Substitutions in a nanobody against an XRE-family regulator

The target is an XRE-family helix-turn-helix transcriptional regulator from Bacillaceae.

Target sequence: MNNLGERIKRIRLSKDISTEQLAILAGVNQSTISRIESNVRSTTIETLFKICEALEVTIVDLFEDNKNLPPDLLNLIITAKKLSPQQRKKITEMIESFIN

Starting nanobody, numbered sequentially along the chain: QVQLVESGGGLVQAGGTLKLSCAASGSSISNYSMAWYRQAPGKQRELVASIFYDGTAGYADSVKGRFTISKDNAENTLYLRMNSLKPEDTAVYYCKARRTDIFSVYRYWGQGTQVTVSS

Folding the sequences together gives this model.
Amino acid sequence: MNNLGERIKRIRLSKDISTEQLAILAGVNQSTISRIESNVRSTTIETLFKICEALEVTIVDLFEDNKNLPPDLLNLIITAKKLSPQQRKKITEMIESFIN
Amino acid sequence: QVQLVESGGGLVQAGGTLKLSCAASGSSISNYSMAWYRQAPGKQRELVASIFYDGTAGYADSVKGRFTISKDNAENTLYLRMNSLKPEDTAVYYCKARRTDIFSVYRYWGQGTQVTVSS
């Protein structure tokens, strides 16, 4: 978690995207992007998914090591890996219904 | 699989108006975030406007106040209304759809439509 802001910034810069452009793509304020990149210890899972979508990476791609994930998110990922692709698609659709 | 087809481009005089359409097929765009990009000759493709799947729209500074992005989920079509067009807006305009879930990234591009703004 402590390196999350730096990783987001590194991915953004590798794609030649400004903080303003990332905010536009993610549907958030530019100040939200700046705060997350500089040192954010508490951002919502919803905001992380928005950033991942805007950067076109998965949440897994965002983290170099699963040990840095919150325990509940790590458990969700581990459990989901046991499912078939079709089952994961249905669960993803269910999760999206909660955050949309 | 989503296919995107842009239309509505053309030649227009400075100060004029155009409305671009991006018709989607293959899947509903309701859960997709979408954007318009443009590429002028000799330049890199640049973001023009984006609409997040919750309807939140954002614009590049160069087009704020002149362009409006909208998404019609019932018609499965993205729009860009361009007012007060300038010669600097001359470019090929591309529609993009994107969606990310926990394990996969989905991204689709249209073929582009030419917009030419004469002085």

All structures and binding changes here are computed predictions, not experimental observations.

The first variant is R98N + R99L, in the binder's CDR3. R98 lies against the target's L25 and E53 and hydrogen-bonds to their backbones, while R99 forms a salt bridge with target E96. With these substitutions, the binder is predicted to hold the target more loosely, so the starting design remains the reference. N98 still bonds to E53 but no longer reaches L25, and L99 loses the bridge. Removing positive charge beside these glutamates probably costs something too.

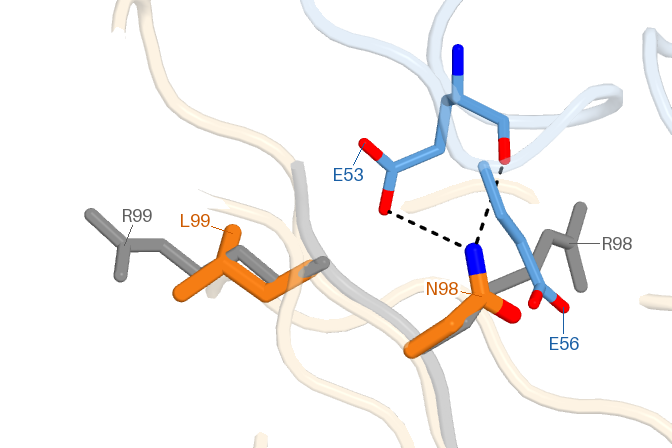
R98N + R99L near target E53 and E56, with old side chains in gray, new ones in orange and target residues in blue. Dashes in these pictures mark polar contacts in a single prediction; some don't hold up in repeat predictions, and the text doesn't count them.

F103L + R107T changes two more CDR3 residues. F103 rests on target A80 and R88, and R107 pairs with target E56. Predicted affinity is essentially unaltered. L103 only grazes the target, and T107 hydrogen-bonds to E56, suggesting that neither the ring nor this salt bridge is essential.

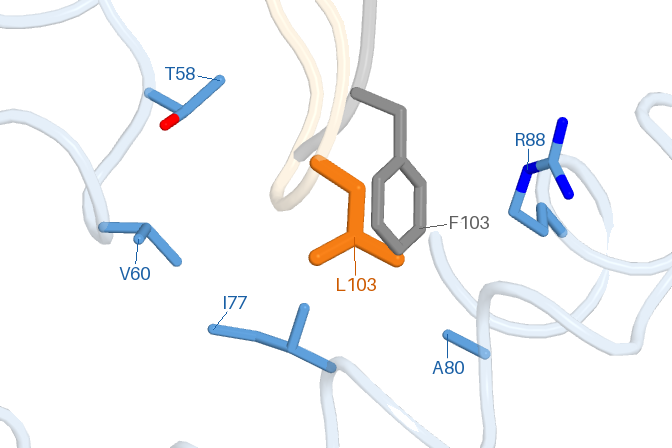
F103L with target T58, V60, A80 and R88.

In F52W + R107A, the binder's CDR2 residue F52 starts against target A26, G27 and K50, and R107 against E56. The short version: likely no change in binding. W52 trades G27 for E53, A107 hardly reaches E56, and binder D54 loses its salt bridge to K50. Both bridges appear dispensable.

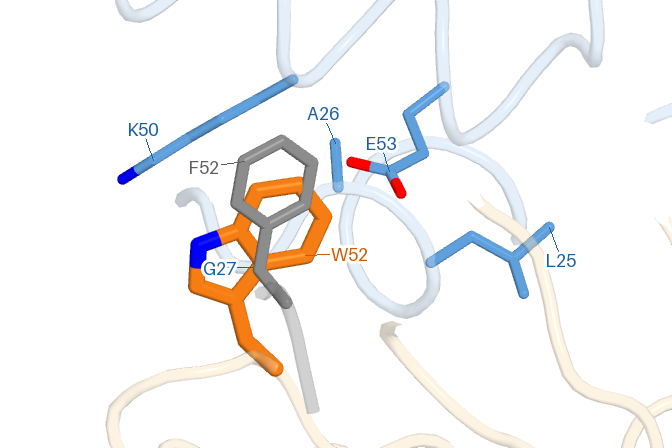
F52W with target A26, G27, K50 and E53.

R98H + R107F replaces the binder's arginines at target L25 and E53, and at E56. There is reason to expect weaker binding. H98 keeps the E53 backbone bond but loses L25, while F107 moves to target K82. Since position 107 has tolerated other substitutions, the shorter reach at 98 is the likelier cause.

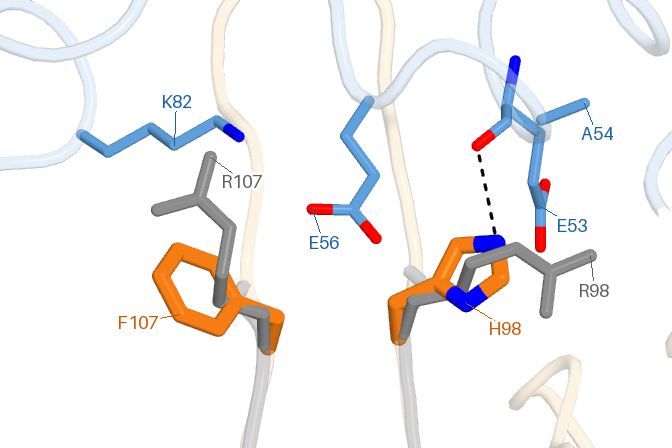
R98H + R107F with target E53, E56 and K82.

Y53G + R99Q alters the CDR2 tyrosine that leans on target E53 and the arginine paired with target E96. Computed binding is weaker. G53 makes no lasting contact and Q99 only brushes E53. Either loss could be responsible.

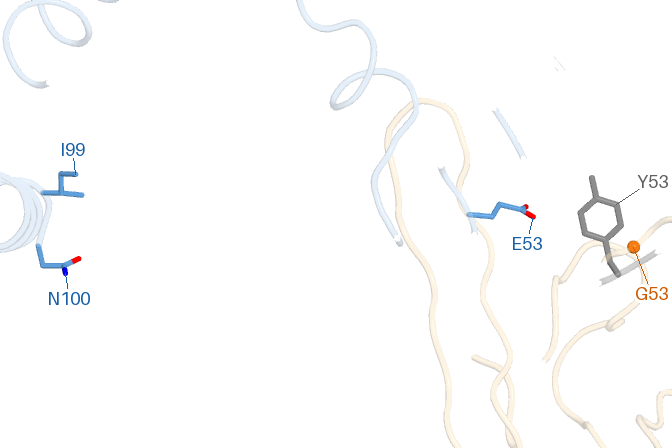
Y53G with target E53, I99 and N100.

D54Y + V105K changes the binder's partner for target K50 and a CDR3 valine nestled against target E56 and V57. The modelled binder now binds more loosely. Y54 makes little contact, while K105 shifts to target T58 and pairs with target D61. Binder I102 even gains backbone bonds to I59 and V60. The gains leave the result unexplained, though a compact side chain may suit position 105 better.

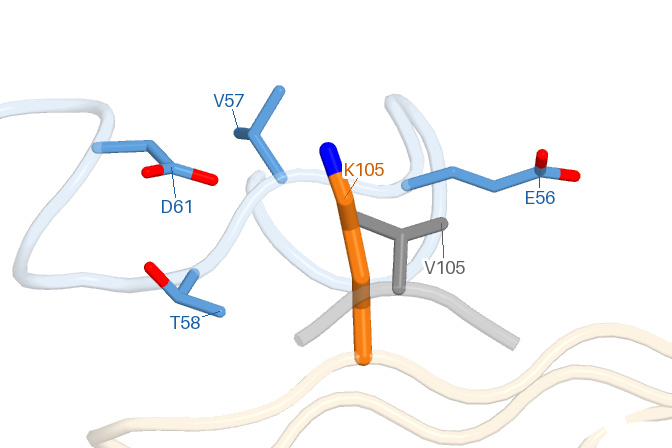
V105K with target E56, V57, T58 and D61.

S50F + R98F acts on two neighbors of target L25: CDR2's S50, which also touches I24, and R98, which also holds E53. Predicted affinity is severely compromised. No reliable bound arrangement emerges, so new contacts cannot be read. Two bulky rings may simply crowd this patch.

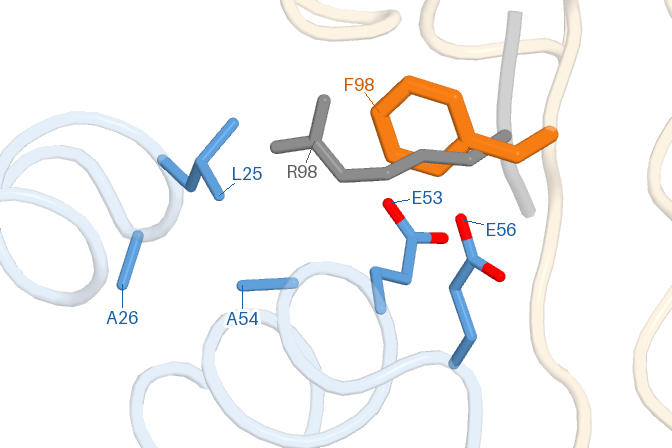
R98F with target L25, E53 and E56.

In T56N + D101H, CDR2's T56 starts beside target G27 and CDR3's D101 against target T92. In short, binding likely stays the same. N56 bonds to the G27 backbone, and H101 keeps T92 while adding a hydrogen bond to E96. Such bonds may only replace ones otherwise made with water.

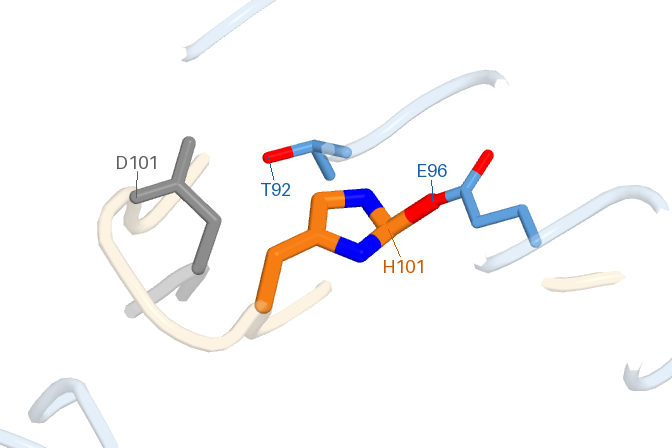
D101H with target T92 and E96.

S50A + R107P revisits the binder's serine on target I24 and L25 and its arginine on E56. Binding is expected to be neither stronger nor weaker. A50 preserves both contacts, suggesting that the hydroxyl is unnecessary, and P107 nearly lets go of E56 without evident cost.

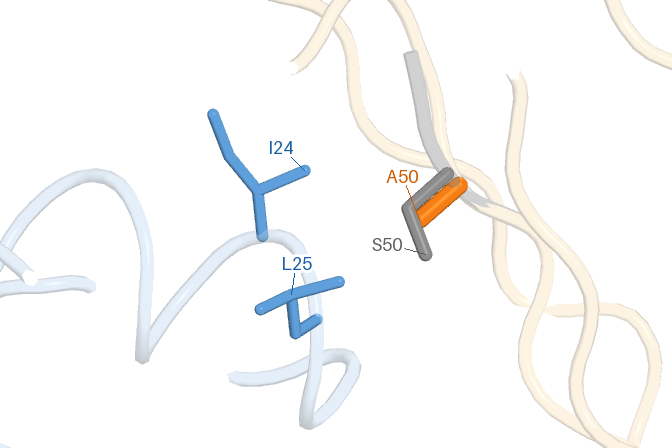
S50A with target I24 and L25.

R98L + D101N replaces the binder residues that touch target L25 and E53, and T92. Predicted binding is weaker. L98 lies against E53 and E56, but its hydrocarbon side chain cannot donate hydrogen bonds, and both backbone bonds disappear. N101 also leaves T92, so the blame may be shared.

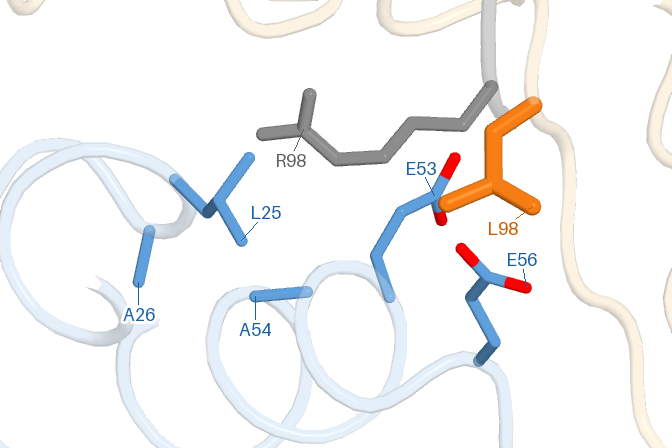
R98L with target L25, E53 and E56.

D54Q + I102L changes the aspartate paired with target K50 and a CDR3 isoleucine touching target F49. This variant is predicted to bind as before. Q54 has no stable partner, again suggesting that the K50 bridge matters little. L102, similarly hydrophobic, keeps F49 and adds I59.

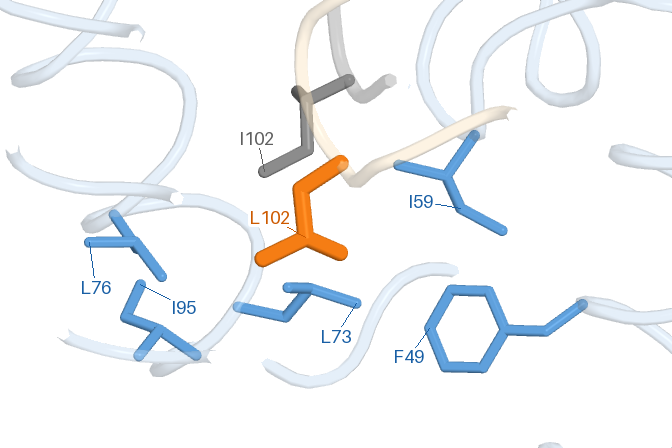
I102L with target F49 and I59.

K96L + R99Y replaces two CDR3 residues that form salt bridges, with target E56 and E96 respectively. Modelled affinity is compromised. L96 scarcely meets E56, and Y99 turns to target K89, touching it and bonding to its backbone. That apparently cannot repay the lost charge pairs.

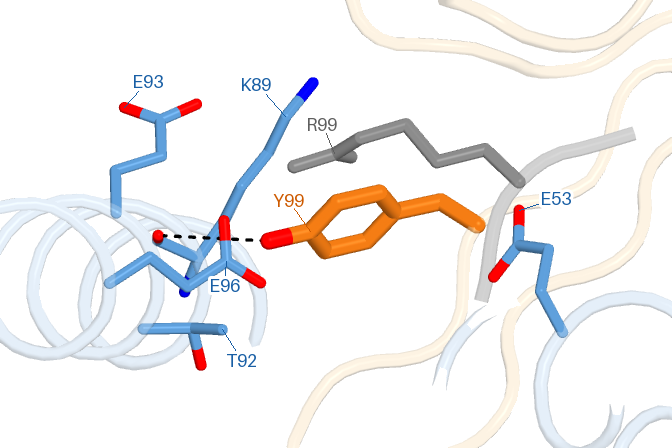
R99Y with target K89, T92 and E96.

In T100V + D101T, CDR3's T100 starts against target C52 and E53, and D101 against T92. The short version: likely better binding, making this the new reference. V100 keeps both contacts, adds E56 and bonds to E53 through its own backbone. T101 stays on T92, and CDR1's N31 gains a hydrogen bond to target N100. Valine's extra methyl may fit more snugly, and dropping a negative charge near target E96 may help, but the effects cannot be separated.

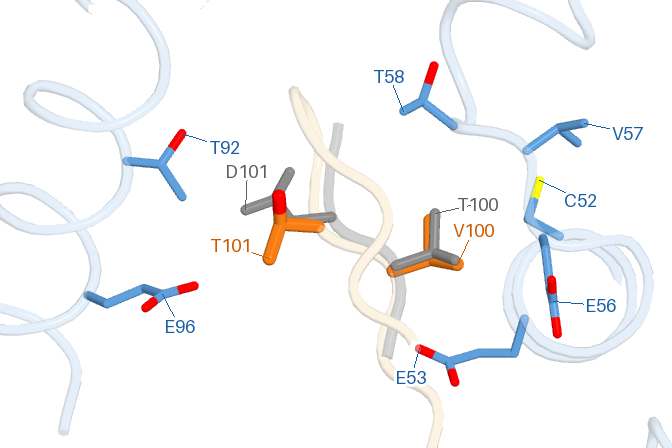
T100V + D101T with target C52, E53, E56 and T92.

Y53L + R98K, built on that reference, changes the tyrosine on target E53 and the arginine bonded to the L25 and E53 backbones. There is reason to expect much weaker binding. L53 loses contact, and K98 keeps the E53 bond and pairs with E56 but misses L25. Charge alone seems insufficient at 98, where arginine's broad, forked tip can span both backbone sites.

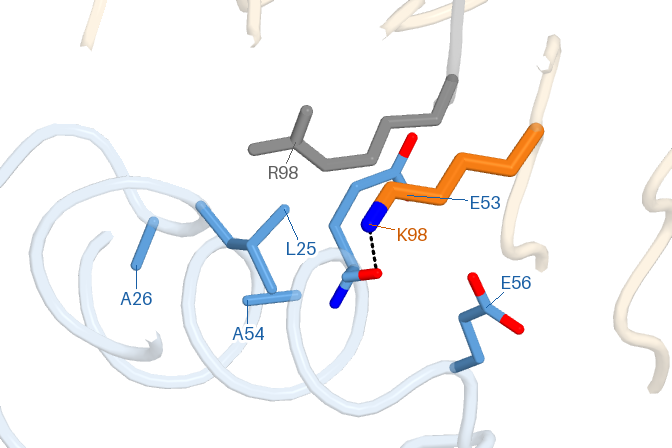
R98K with target L25, E53 and E56.

S50R + Y106D alters the serine on target I24 and L25 and a CDR3 tyrosine with no consistent target contact. Computed binding is far weaker. R50 bonds to both backbones, but binder Y53, D54 and T56 lose their contacts, and D106 finds no partner. A large residue at 50 may displace CDR2, though the added negative charge could also hurt.

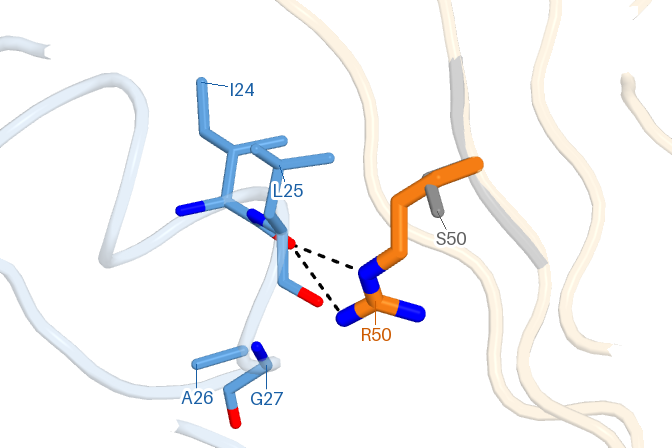
S50R with target I24 and L25.

S30E + F52R changes a CDR1 serine with no steady partner and the phenylalanine now lying against target A26, K50 and E53. The binder is predicted to bind more tightly, and this variant becomes the reference. R52 retains A26 and K50 and forms a salt bridge with E53, while E30 stays unengaged. The bridge is the plausible gain, although R52 is not tested alone. Binder Y53, D54 and T56 lose their contacts here too, so that loss need not be harmful.

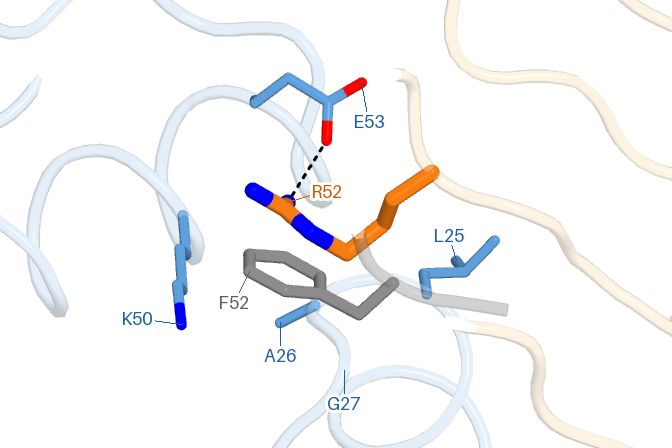
F52R with target A26, K50 and E53.

R52F + V100T restores two starting residues, replacing the arginine paired with target E53 and the valine against E53 and E56. Predicted affinity is heavily compromised. The old CDR2 contacts return and T100 hydrogen-bonds to E53, but both 52 and 98 lose their salt bridges to it. This supports the value of R52 and V100 as a pair, without dividing the credit.

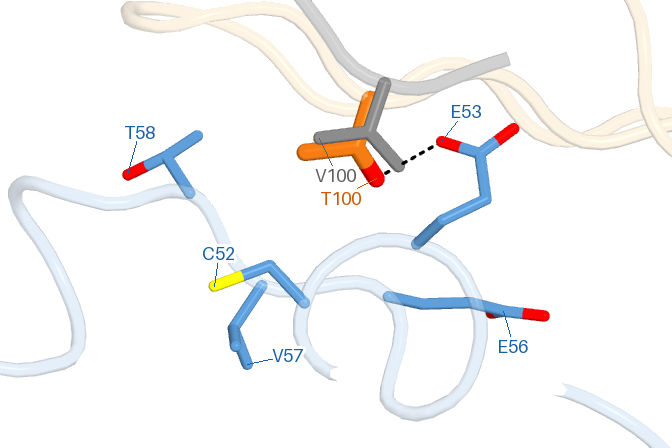
V100T with target C52, E53 and E56.

In N31K + R107M, binder N31 starts bonded to target N100, while R107 pairs with E56 but sits near the like-charged target K15. In short, binding likely does not change. K31 only skims E93 and E96, and M107 still touches E56. Relief from K15 may offset the lost bridge.

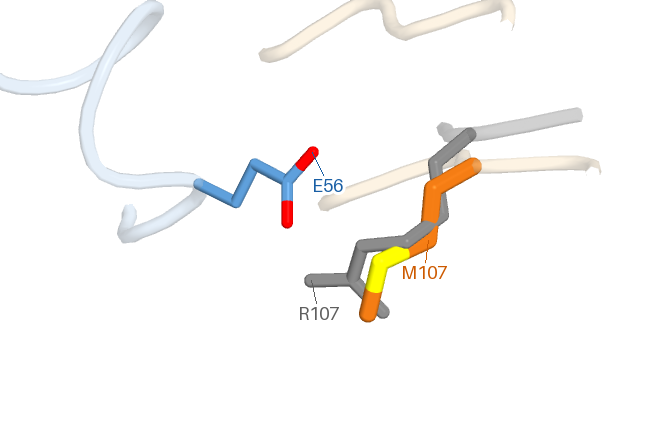
R107M with target E56.

G58T + R107L changes a CDR2 glycine that just grazes target I24, along with the arginine on E56. Much weaker binding is expected. T58 presses on I24 and bonds to its backbone, L107 stays on E56, and binder R52 and R98 lose touch with A26 and E56 respectively. Given the tolerance at 107, the likelier problem is a side chain where glycine left room.

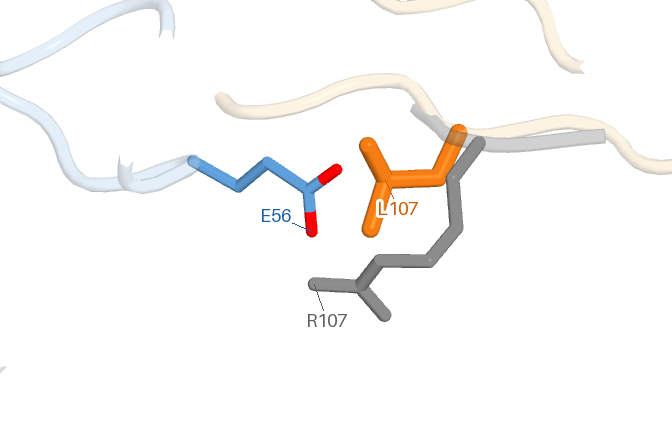
R107L with target E56.

The best design carries S30E + F52R + T100V + D101T. It is predicted to bind far better than the start, with a confidently modelled interface.

Final sequence: QVQLVESGGGLVQAGGTLKLSCAASGSSIENYSMAWYRQAPGKQRELVASIRYDGTAGYADSVKGRFTISKDNAENTLYLRMNSLKPEDTAVYYCKARRVTIFSVYRYWGQGTQVTVSS

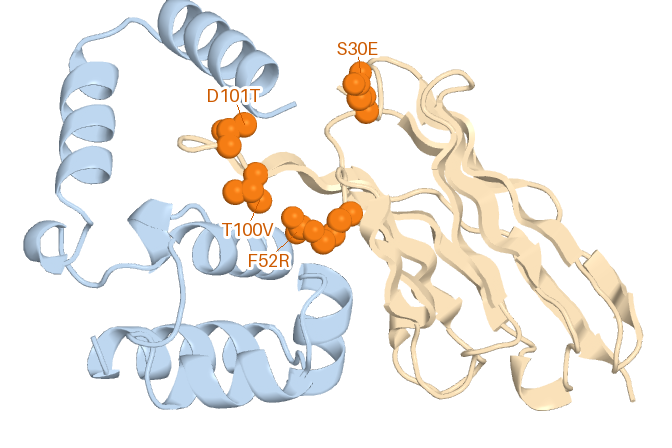
The whole final complex, with the target pale blue, the binder pale orange and side chains that differ from the start as orange spheres.

The predictions favor a binder that brings positive charge to the target's glutamates. Arginine at binder position 98 looks central, bonding to the L25 and E53 backbones and joining R52 in pairing with E53. Binder K96 and R99 meet target E56 and E96, and are worth keeping, although neither was changed alone. Compact, uncharged residues suit the neighboring CDR3 positions: V100 against target E53 and E56, T101 against T92, and V105 against E56 and V57.

At target I24 and L25, which also meet the binder's framework L47, the predictions favor little bulk: serine or alanine at 50 and glycine at 58. Binder positions 31, 54, 56, 102, 103 and 107 appear more forgiving. The changes to avoid are replacing R98, even with lysine, stripping the charges that face E53 and E96, and crowding I24 and L25 for the sake of an extra hydrogen bond.